# Nanobody design against a glyoxalase superfamily protein

The target is a Glyoxalase/Bleomycin resistance protein/Dioxygenase superfamily protein from Bacillota.

Target sequence: MENQIGFEGFIQIAIVVDDIGKAAETWANLFGVPVPEIRVQLPSHNPDLTYRGQPAYYGLKLAVIRAGGFVIELHEPDERPSTFREFLDKHGNGVHHLGFQVGERRDAVVGELEKMGYAMRTIGYYPGSSWTIVDSEDDLGVNLNIKPRA

Starting nanobody, numbered sequentially along the chain: QVKLEESGGGSVQTGGSLRLTCAASGRTKGIAMMGWFRQAPGKEREFVSGIGSDPTTTGYADSVKGRFTISRDNAKNTVDLQMNSLKPEDTAIYYCAATFWEFPSWKEENFDYWGQGTQVTVSS

Structure prediction before any mutation:
Amino acid sequence: MENQIGFEGFIQIAIVVDDIGKAAETWANLFGVPVPEIRVQLPSHNPDLTYRGQPAYYGLKLAVIRAGGFVIELHEPDERPSTFREFLDKHGNGVHHLGFQVGERRDAVVGELEKMGYAMRTIGYYPGSSWTIVDSEDDLGVNLNIKPRA
Amino acid sequence: QVKLEESGGGSVQTGGSLRLTCAASGRTKGIAMMGWFRQAPGKEREFVSGIGSDPTTTGYADSVKGRFTISRDNAKNTVDLQMNSLKPEDTAIYYCAATFWEFPSWKEENFDYWGQGTQVTVSS
């Protein structure tokens, strides 16, 4: 029970696209919201960012659209190896992951998913929190992103 | 964790100059934009100046253009704000801010890390 993800923790749908400018504009127009700014992560040697167990080095464009109680994140990866580039090469445009905030249970939740046989495709950190991409798309049809609350 | 520490604040008369420095420490690899915001008593915090990971990418609020100059030393993980021709209206607490993302704008919500602020007082 304590190690369950819980649907009340659902906070995001993350979509990979090959043209974030077009996608962000189309999403905004369809839903009658302002076109979001596109932010850019340049490639950098960040020792706390991993992809399939190796230090990651990639660029990424991101746009965020608020959808009531959750967000829609649009991701456009650069050509370098990453979970988003892997997805785009394999599947084209599509839903990459569902994101869940699990608070202090992050390590326990991730540990249970590892026991079930899921690899942690990517782990990264940002102010006061982290993100962990669970490699579940073959079983669940979508990957998961597990985040602590803080 | 990134920590930002401002220095260089103080009191100066109208027409004077001050140089603020923001030093970033901790996990600083990959910091993209840095900037300065200020908050006068009873007012909302406002953008002053910003600088991208490319030091030639800079922005200034209209109220400070031509008087303030932002610069960045990536080797020292510092950002400086040279403030010339200071006016009483520049009196505020000045905050350093940083983010790991390049944005097309300097909106306050784009910045994830904030310093504790340094007081600048410009007297008549």
């Amino acid at each position: 029970m304590e190690n369950q993800i819980g649907f009340e923790g659902f906070i995001q749908i993350a979509i990979v696209v090959d043209d974030i400018g077009k996608a962000a504009e189309t999403w905004a127009n369809l839903f009658g919201v302002p076109v979001p700014e596109i932010r850019v992560q340049l490639p950098s040697h960040n020792p706390d960012l991993t992809y399939r167990g190796q230090p990651a080095y990639y660029g990424l464009k991101l746009a965020v659209i608020r959808a009531g109680g959750f967000v829609i994140e649009l991701h456009e990866p650069d050509e370098r190896p990453s979970t988003f580039r892997e997805f785009l090469d394999k599947h084209g445009n599509g839903v990459h992951h569902l994101g869940f905030q699990v608070g202090e249970r992050r390590d326990a939740v991730v540990g249970e998913l590892e026991k079930m046989g899921y690899a942690m495709r990517t782990i990264g950190y940002y102010p006061g929190s982290s993100w962990t991409i669970v490699d579940s798309e073959d079983d669940l049809g979508v990957n998961l992103n597990i985040k602590p609350r803080a | 964790q990134v920590k930002l520490e401002e220095s260089g604040g103080g009191s100066v008369q109208t027409g004077g100059s001050l140089r603020l420095t923001c030093a970033a420490s901790g996990r600083t690899k990959g910091i993209a934009m840095m900037g300065w915001f200020r908050q006068a008593p009873g007012k909302e915090r406002e953008f002053v100046s910003g600088i991208g990971s490319d030091p030639t990418t800079t922005g200034y609020a209209d109220s400070v253009k031509g008087r303030f100059t932002i610069s960045r030393d990536n080797a020292k993980n510092t950002v400086d704000l040279q403030m010339n021709s200071l006016k009483p209206e520049d009196t505020a607490i000045y905050y350093c801010a940083a983010t790991f993302w390049e944005f097309p704008s300097w909106k306050e919500e784009n910045f994830d890390y904030w310093g504790q602020g340094t007081q600048v007082t410009v007297s008549s």

Every structure here, and every gain, loss or lack of change, is estimated by computation and has not been measured.

## CDR3 along the target's V40 strand and P127 loop

Round 1 makes E102Y/F103L/S105A in CDR3, and the variant comes out far behind the starting design in the prediction. In the original binder, E102 forms a backbone-to-backbone hydrogen bond with target V40, F103 rests against target R39, and S105 hydrogen bonds to target E37. The variant cannot be placed reliably on the target. Leucine lacks the flat ring and alanine lacks the hydroxyl, so either could matter, but the substitutions cannot be judged separately. The starting design remains the current lead.

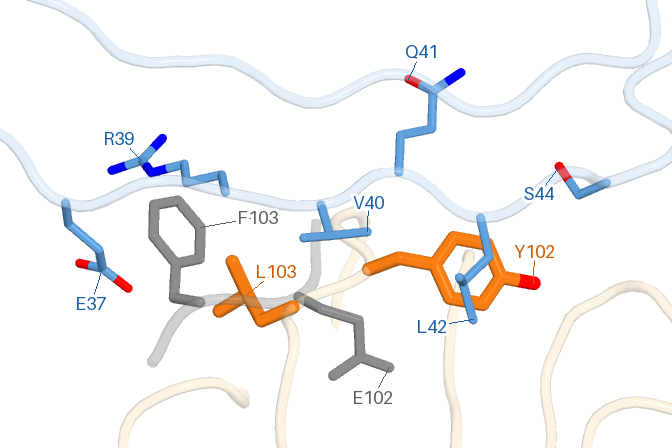
E102Y and F103L near target E37 and R39 through S44, with old side chains in gray, new ones in orange and target residues in blue. In every panel, a dashed line is a polar contact in that particular model; some don't hold up in repeat predictions, and the text doesn't count them.

Round 2, K29R in CDR1 with F100L/D112N in CDR3, is predicted to impair binding severely. The original residues only graze the target: K29 at H45, F100 at V40 and D112 at P127. Even so, the variant has no dependable binding position, which such light contacts do not explain.

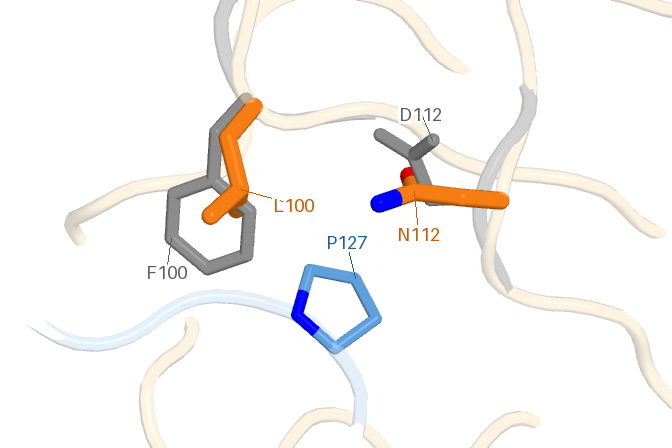
F100L and D112N near target P127, with the variant overlaid on the earlier design's pose.

D112N alone, in round 3, is also expected to hurt badly. Asparagine keeps roughly the shape of aspartate but removes its charge, and the model again finds no convincing complex. This substitution could therefore account for round 2 by itself. Since D112 only brushes target P127, its carboxylate may instead help hold CDR3 in shape.

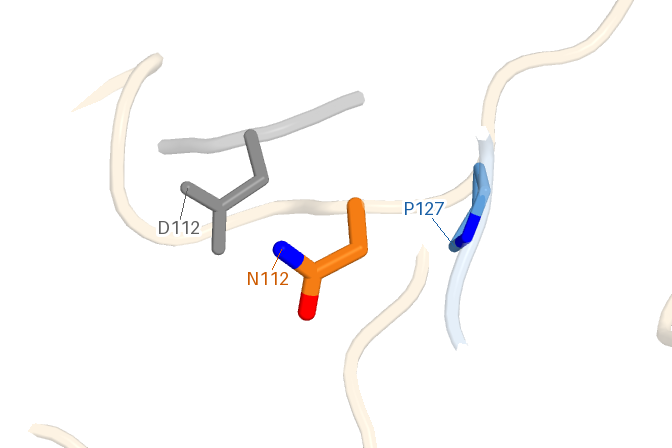
D112N beside target P127.

Round 4 tries E102Y/N110Y/Y113F, all in CDR3, and is far inferior by the score. In the current lead, E102 pairs with the backbone of target V40, N110 hydrogen bonds to target E37, and Y113 lies against target P127. The variant's placement is uncertain. A backbone bond needs no particular side chain, but the added rings could crowd the loop, and tyrosine may not reach E37 as asparagine does.

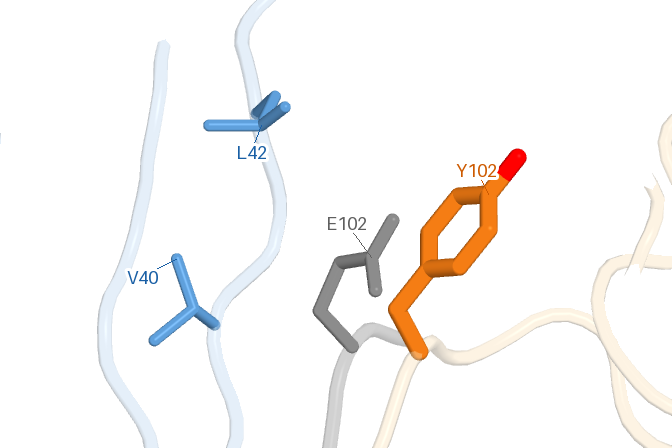
E102Y beside target V40 and L42.

In round 5, S53V in CDR2 with F100L/W101Y in CDR3 is predicted to destabilize the complex greatly. V53 packs against target L42, which serine only skimmed, and L100 stays as marginal at target V40 as phenylalanine was. Y101 meets the same target residues as W101: R39, V40, Q41 and L62. These contacts do not account for the loss. The smaller ring may cover that patch less fully, though W101Y is not isolated.

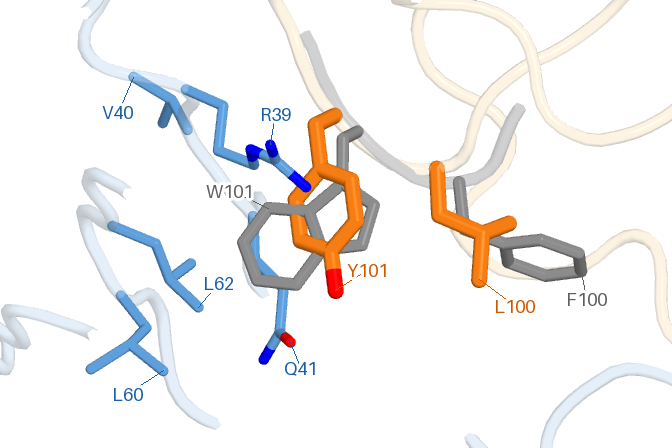
W101Y and F100L with target R39, V40, Q41, L60 and L62.

Round 6 makes the single CDR3 substitution F103W, which is predicted to improve binding. Phenylalanine lies against target R39, while tryptophan covers both R39 and E37. Charged side chains have long stretches of carbon that can support an aromatic ring, and arginine also stacks well with indole, so the broader ring probably suits this surface. F103W is carried into the current lead.

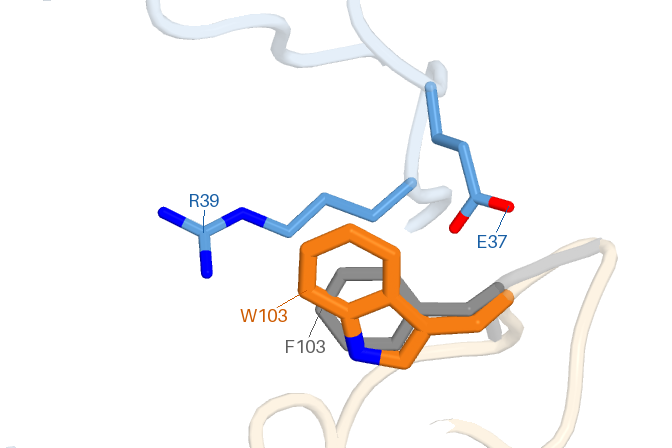
F103W with target E37 and R39.

## CDR3 around target E37 and R39

With S105P/N110Q/D112G in round 7, the design falls far behind in the prediction. In the current lead, S105 and N110 both hydrogen bond to target E37, and D112 now packs against target P127. No trustworthy complex emerges for the variant. Proline removes a donor, glutamine moves the amide outward, and glycine gives up a side chain while loosening the backbone. Any of these might disturb CDR3.

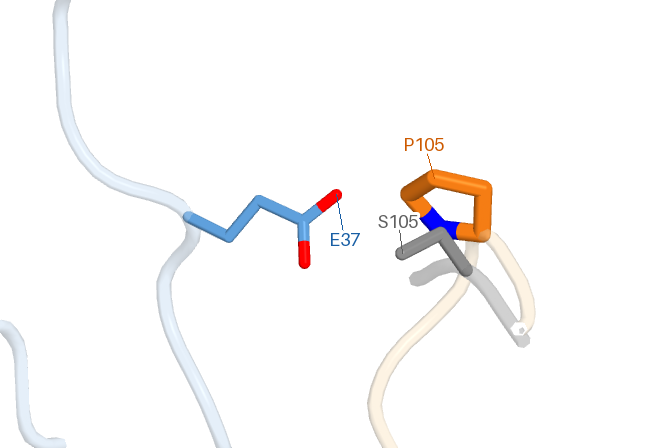
S105P near target E37, with the variant overlaid on the earlier design's pose.

Round 8 isolates S105A, and it is expected to hurt a great deal. Alanine cannot make the serine's hydrogen bond and is left with only a faint contact to target E37. The bond from binder N110 to E37 disappears as well. The serine hydroxyl thus seems to help organize the donors around this carboxylate, and its removal may have contributed to round 1.

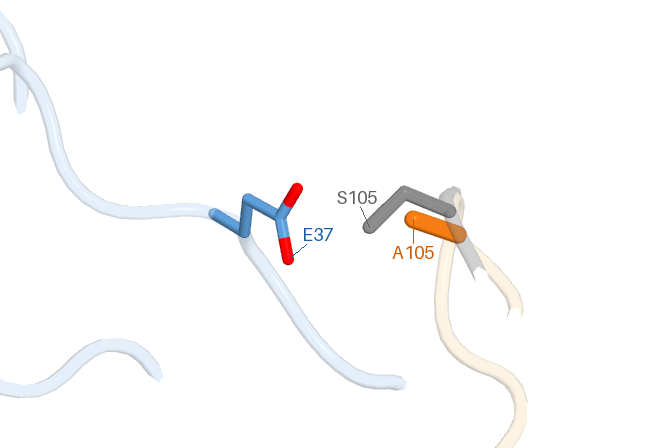
S105A beside target E37.

E102Q/W103N/Y113L, in round 9, is predicted to weaken binding sharply. In the current lead, E102 packs against target L42 besides pairing with V40, W103 spans target E37 and R39, and Y113 sits on target P127. The variant has no well-defined position. Losing the aromatic surfaces is a plausible cause, though the lost charge at 102 cannot be excluded.

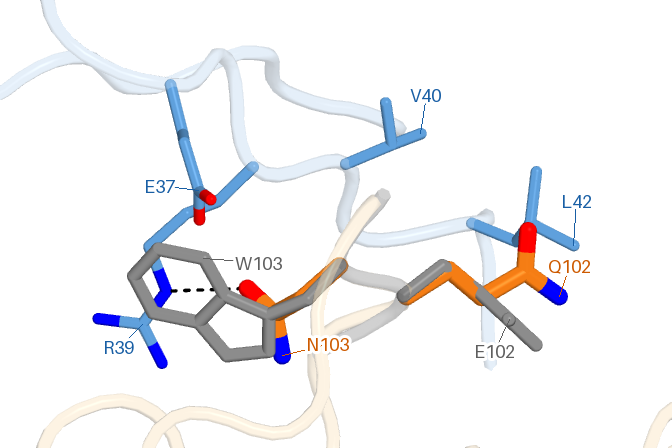
E102Q and W103N with target E37, R39, V40 and L42.

Round 10 brings W103T/P104E, a pair that proves far inferior by the score. T103 still touches target E37 and R39. E104 replaces the proline's packing against E37 with a backbone hydrogen bond, and S105 gains a backbone bond to E37 too. However, the salt bridge from binder K107 to E37 is lost. The new bonds apparently cannot make up for some combination of a smaller side chain at 103, a looser loop and an acid placed beside the target's acid.

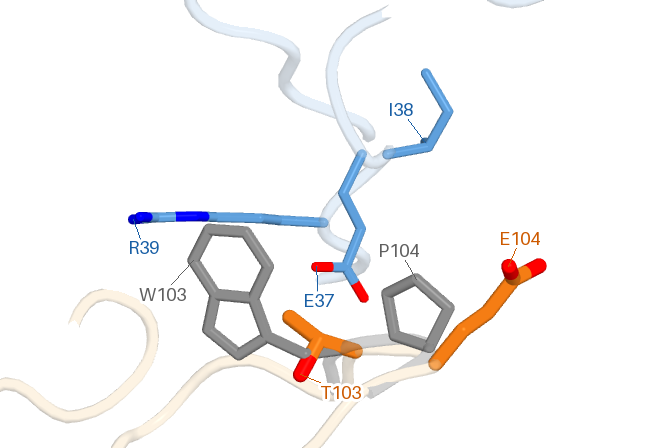
W103T and P104E with target E37, I38 and R39.

The round 11 set, W103N/P104M/D112R, is predicted to destabilize the complex heavily. It replaces the tryptophan over target E37 and R39, the proline against E37 and the aspartate against target P127, and the model cannot settle on a placement. Ring area, backbone rigidity and charge all change together, so the cause is unresolved.

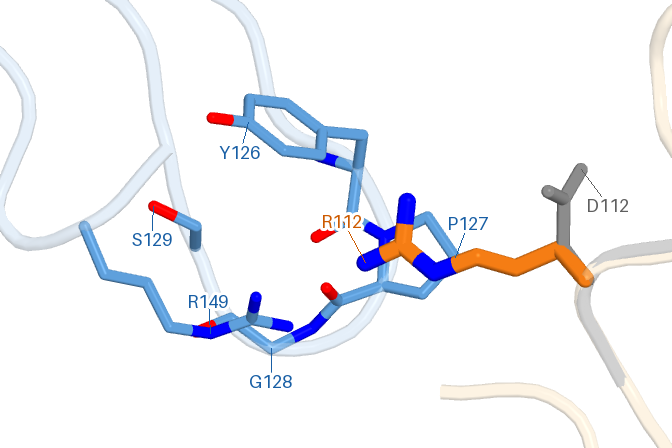
D112R near target Y126, P127, G128, S129 and R149, with the variant overlaid on the earlier design's pose.

Round 12 tests K107I alone, and it lands far behind in the prediction. The CDR3 lysine forms a salt bridge with target E37, whereas isoleucine is shorter, branched and uncharged. The variant has no reliable binding position, suggesting that this charge pair helps anchor the loop.

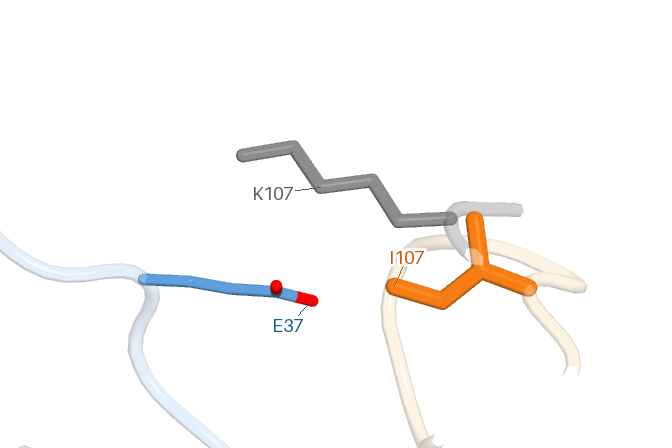
K107I near target E37.

In round 13, S105R is predicted to impair binding, though less severely than S105A. Arginine exchanges the serine's hydrogen bond for a salt bridge with target E37. That sounds attractive, but K107 already supplies a positive partner, and a long, flexible side chain may fit this spot less well. Taken with the alanine result, this suggests that position 105 prefers a small donor.

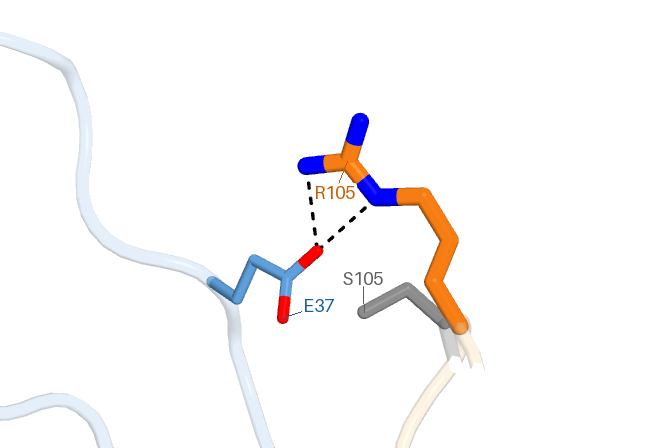
S105R beside target E37.

Round 14 combines W103M/N110I and is expected to hurt considerably. Methionine offers no flat face to target E37 and R39, and isoleucine cannot make the asparagine's hydrogen bond to E37. The complex is no longer predicted with any certainty, and either loss could be responsible.

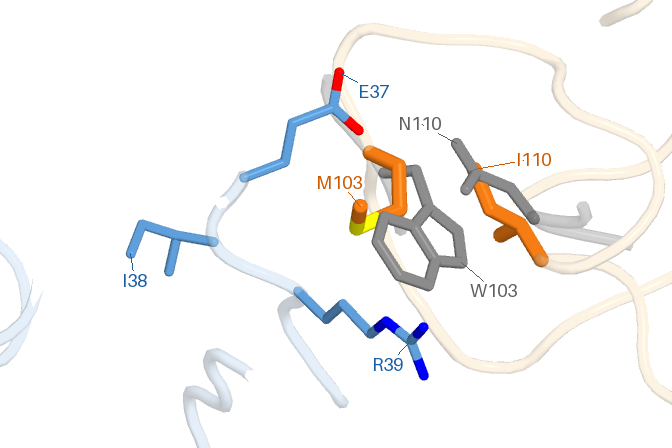
W103M and N110I with target E37, I38 and R39.

N110L by itself, in round 15, is far inferior by the score. Leucine is close to asparagine in size but has no polar group to offer target E37, and the variant finds no dependable placement. The likely lesson is that hydrogen bonding matters here more than filling space. The current lead still differs from the start only by F103W.

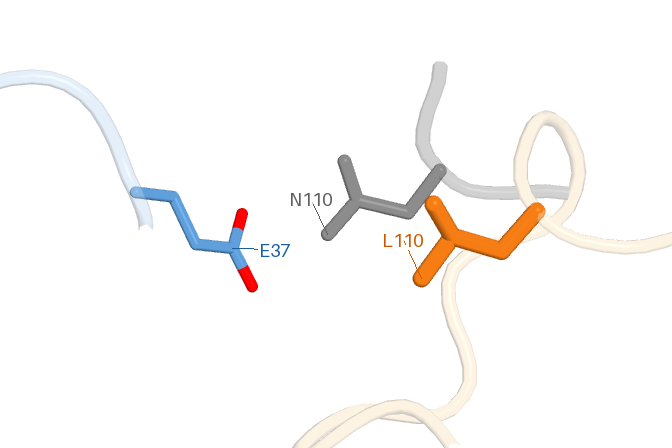
N110L near target E37.

## CDR1, CDR2 and the flanks of CDR3

Round 16 pairs K29F in CDR1 with F100S in CDR3 and comes out ahead in the prediction. Neither old residue has a persistent target contact in the current lead. F29 now packs against N46 and P47 in a target loop, while S100 just brushes target V40. Aromatic rings sit well against proline, making F29 the more obvious explanation, but neither substitution is tested alone. Both join the current lead.

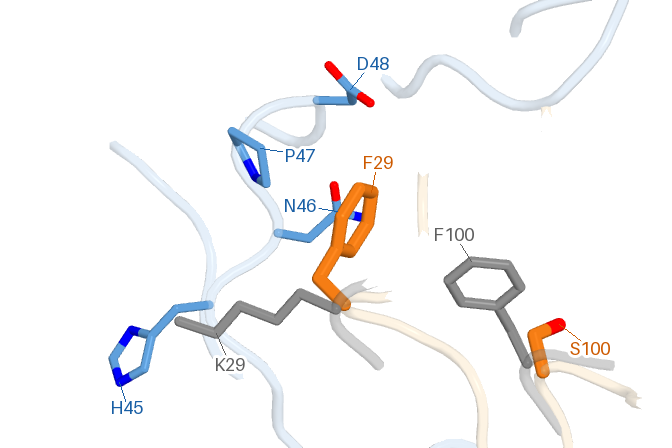
K29F and F100S with target H45, N46, P47 and D48.

Round 17 makes N110L/Y113H in CDR3 and is predicted to impair binding greatly. It removes the hydrogen bond from N110 to target E37 and puts a smaller, more polar ring where Y113 meets target P127. The variant cannot be positioned reliably. N110L already had this effect alone, so little can be inferred about histidine at 113.

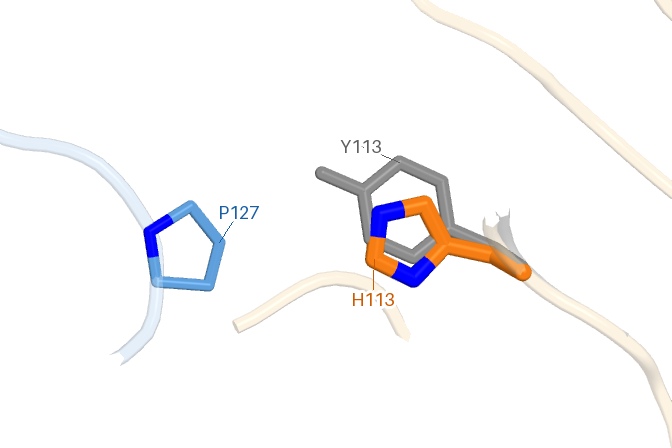
Y113H near target P127, with the variant overlaid on the earlier design's pose.

In round 18, G52R in CDR2 with S100D/N110H in CDR3 is predicted to stabilize the complex. R52, like the glycine before it, has no lasting target contact, and D100 only grazes target V40, as serine did. H110 keeps the hydrogen bond to target E37, which fits the idea that this position needs a compact donor. The contacts are essentially unchanged, so they do not explain the gain or single out a substitution. All three are carried forward.

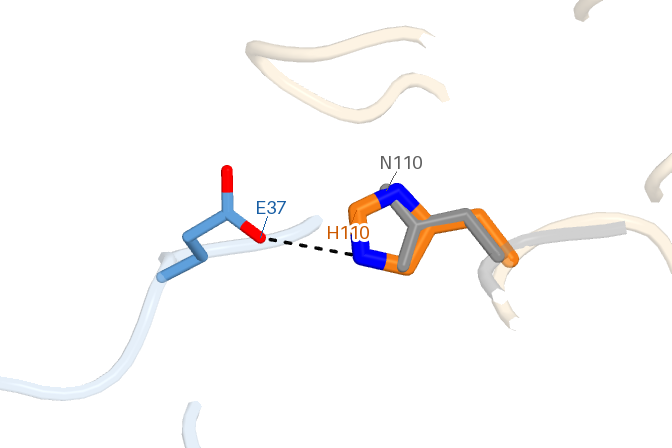
N110H beside target E37.

## What this target wants from a binder

The round 18 design is the best overall. It carries K29F/G52R/F100D/F103W/N110H relative to the start, comes out far ahead of it in the prediction, and has a confidently modelled interface.

Final sequence: QVKLEESGGGSVQTGGSLRLTCAASGRTFGIAMMGWFRQAPGKEREFVSGIRSDPTTTGYADSVKGRFTISRDNAKNTVDLQMNSLKPEDTAIYYCAATDWEWPSWKEEHFDYWGQGTQVTVSS

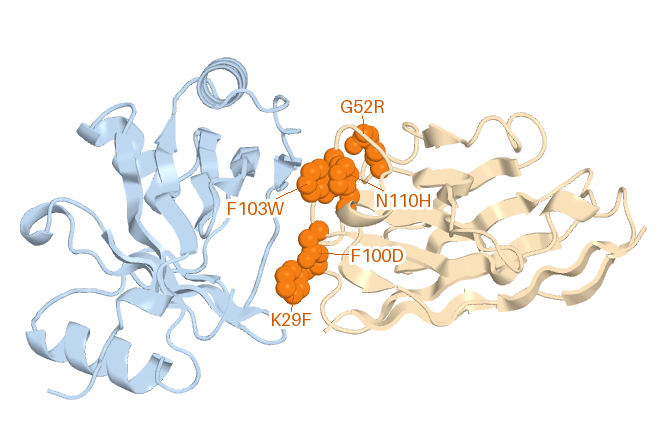
The whole final complex, with the target in pale blue, the binder in pale orange and the side chains that differ from the start as orange spheres.

The predictions favor surrounding target E37 with well-placed partners from CDR3: a small hydroxyl at 105, a positive lysine at 107 and a compact donor, histidine or asparagine, at 110, with P104 packed alongside. Single substitutions to nonpolar residues at 105, 107 and 110 are each expected to hurt badly, and even a new salt bridge at 105 does not match serine.

Along the adjoining target strand, they favor broad aromatic rings. Binder W103 covers E37 and R39, and its advantage over phenylalanine is shown in isolation. W101 lies across target R39, V40, Q41 and L62, although its only replacement comes with other substitutions. Between the tryptophans, E102 pairs with the backbone of target V40 and packs against L42.

In CDR1, the favored design sets F29 against target N46 and P47. Binder R27, which is never varied, forms a salt bridge with target D48, hydrogen bonds to the backbone of Y125 and packs against P127. Position 100 accepts small polar residues in the combinations tried.

The predictions argue against shrinking the tryptophans, stripping polar partners from target E37, or neutralizing binder D112. That aspartate makes little contact with the target, yet even the change to asparagine carries a large predicted cost.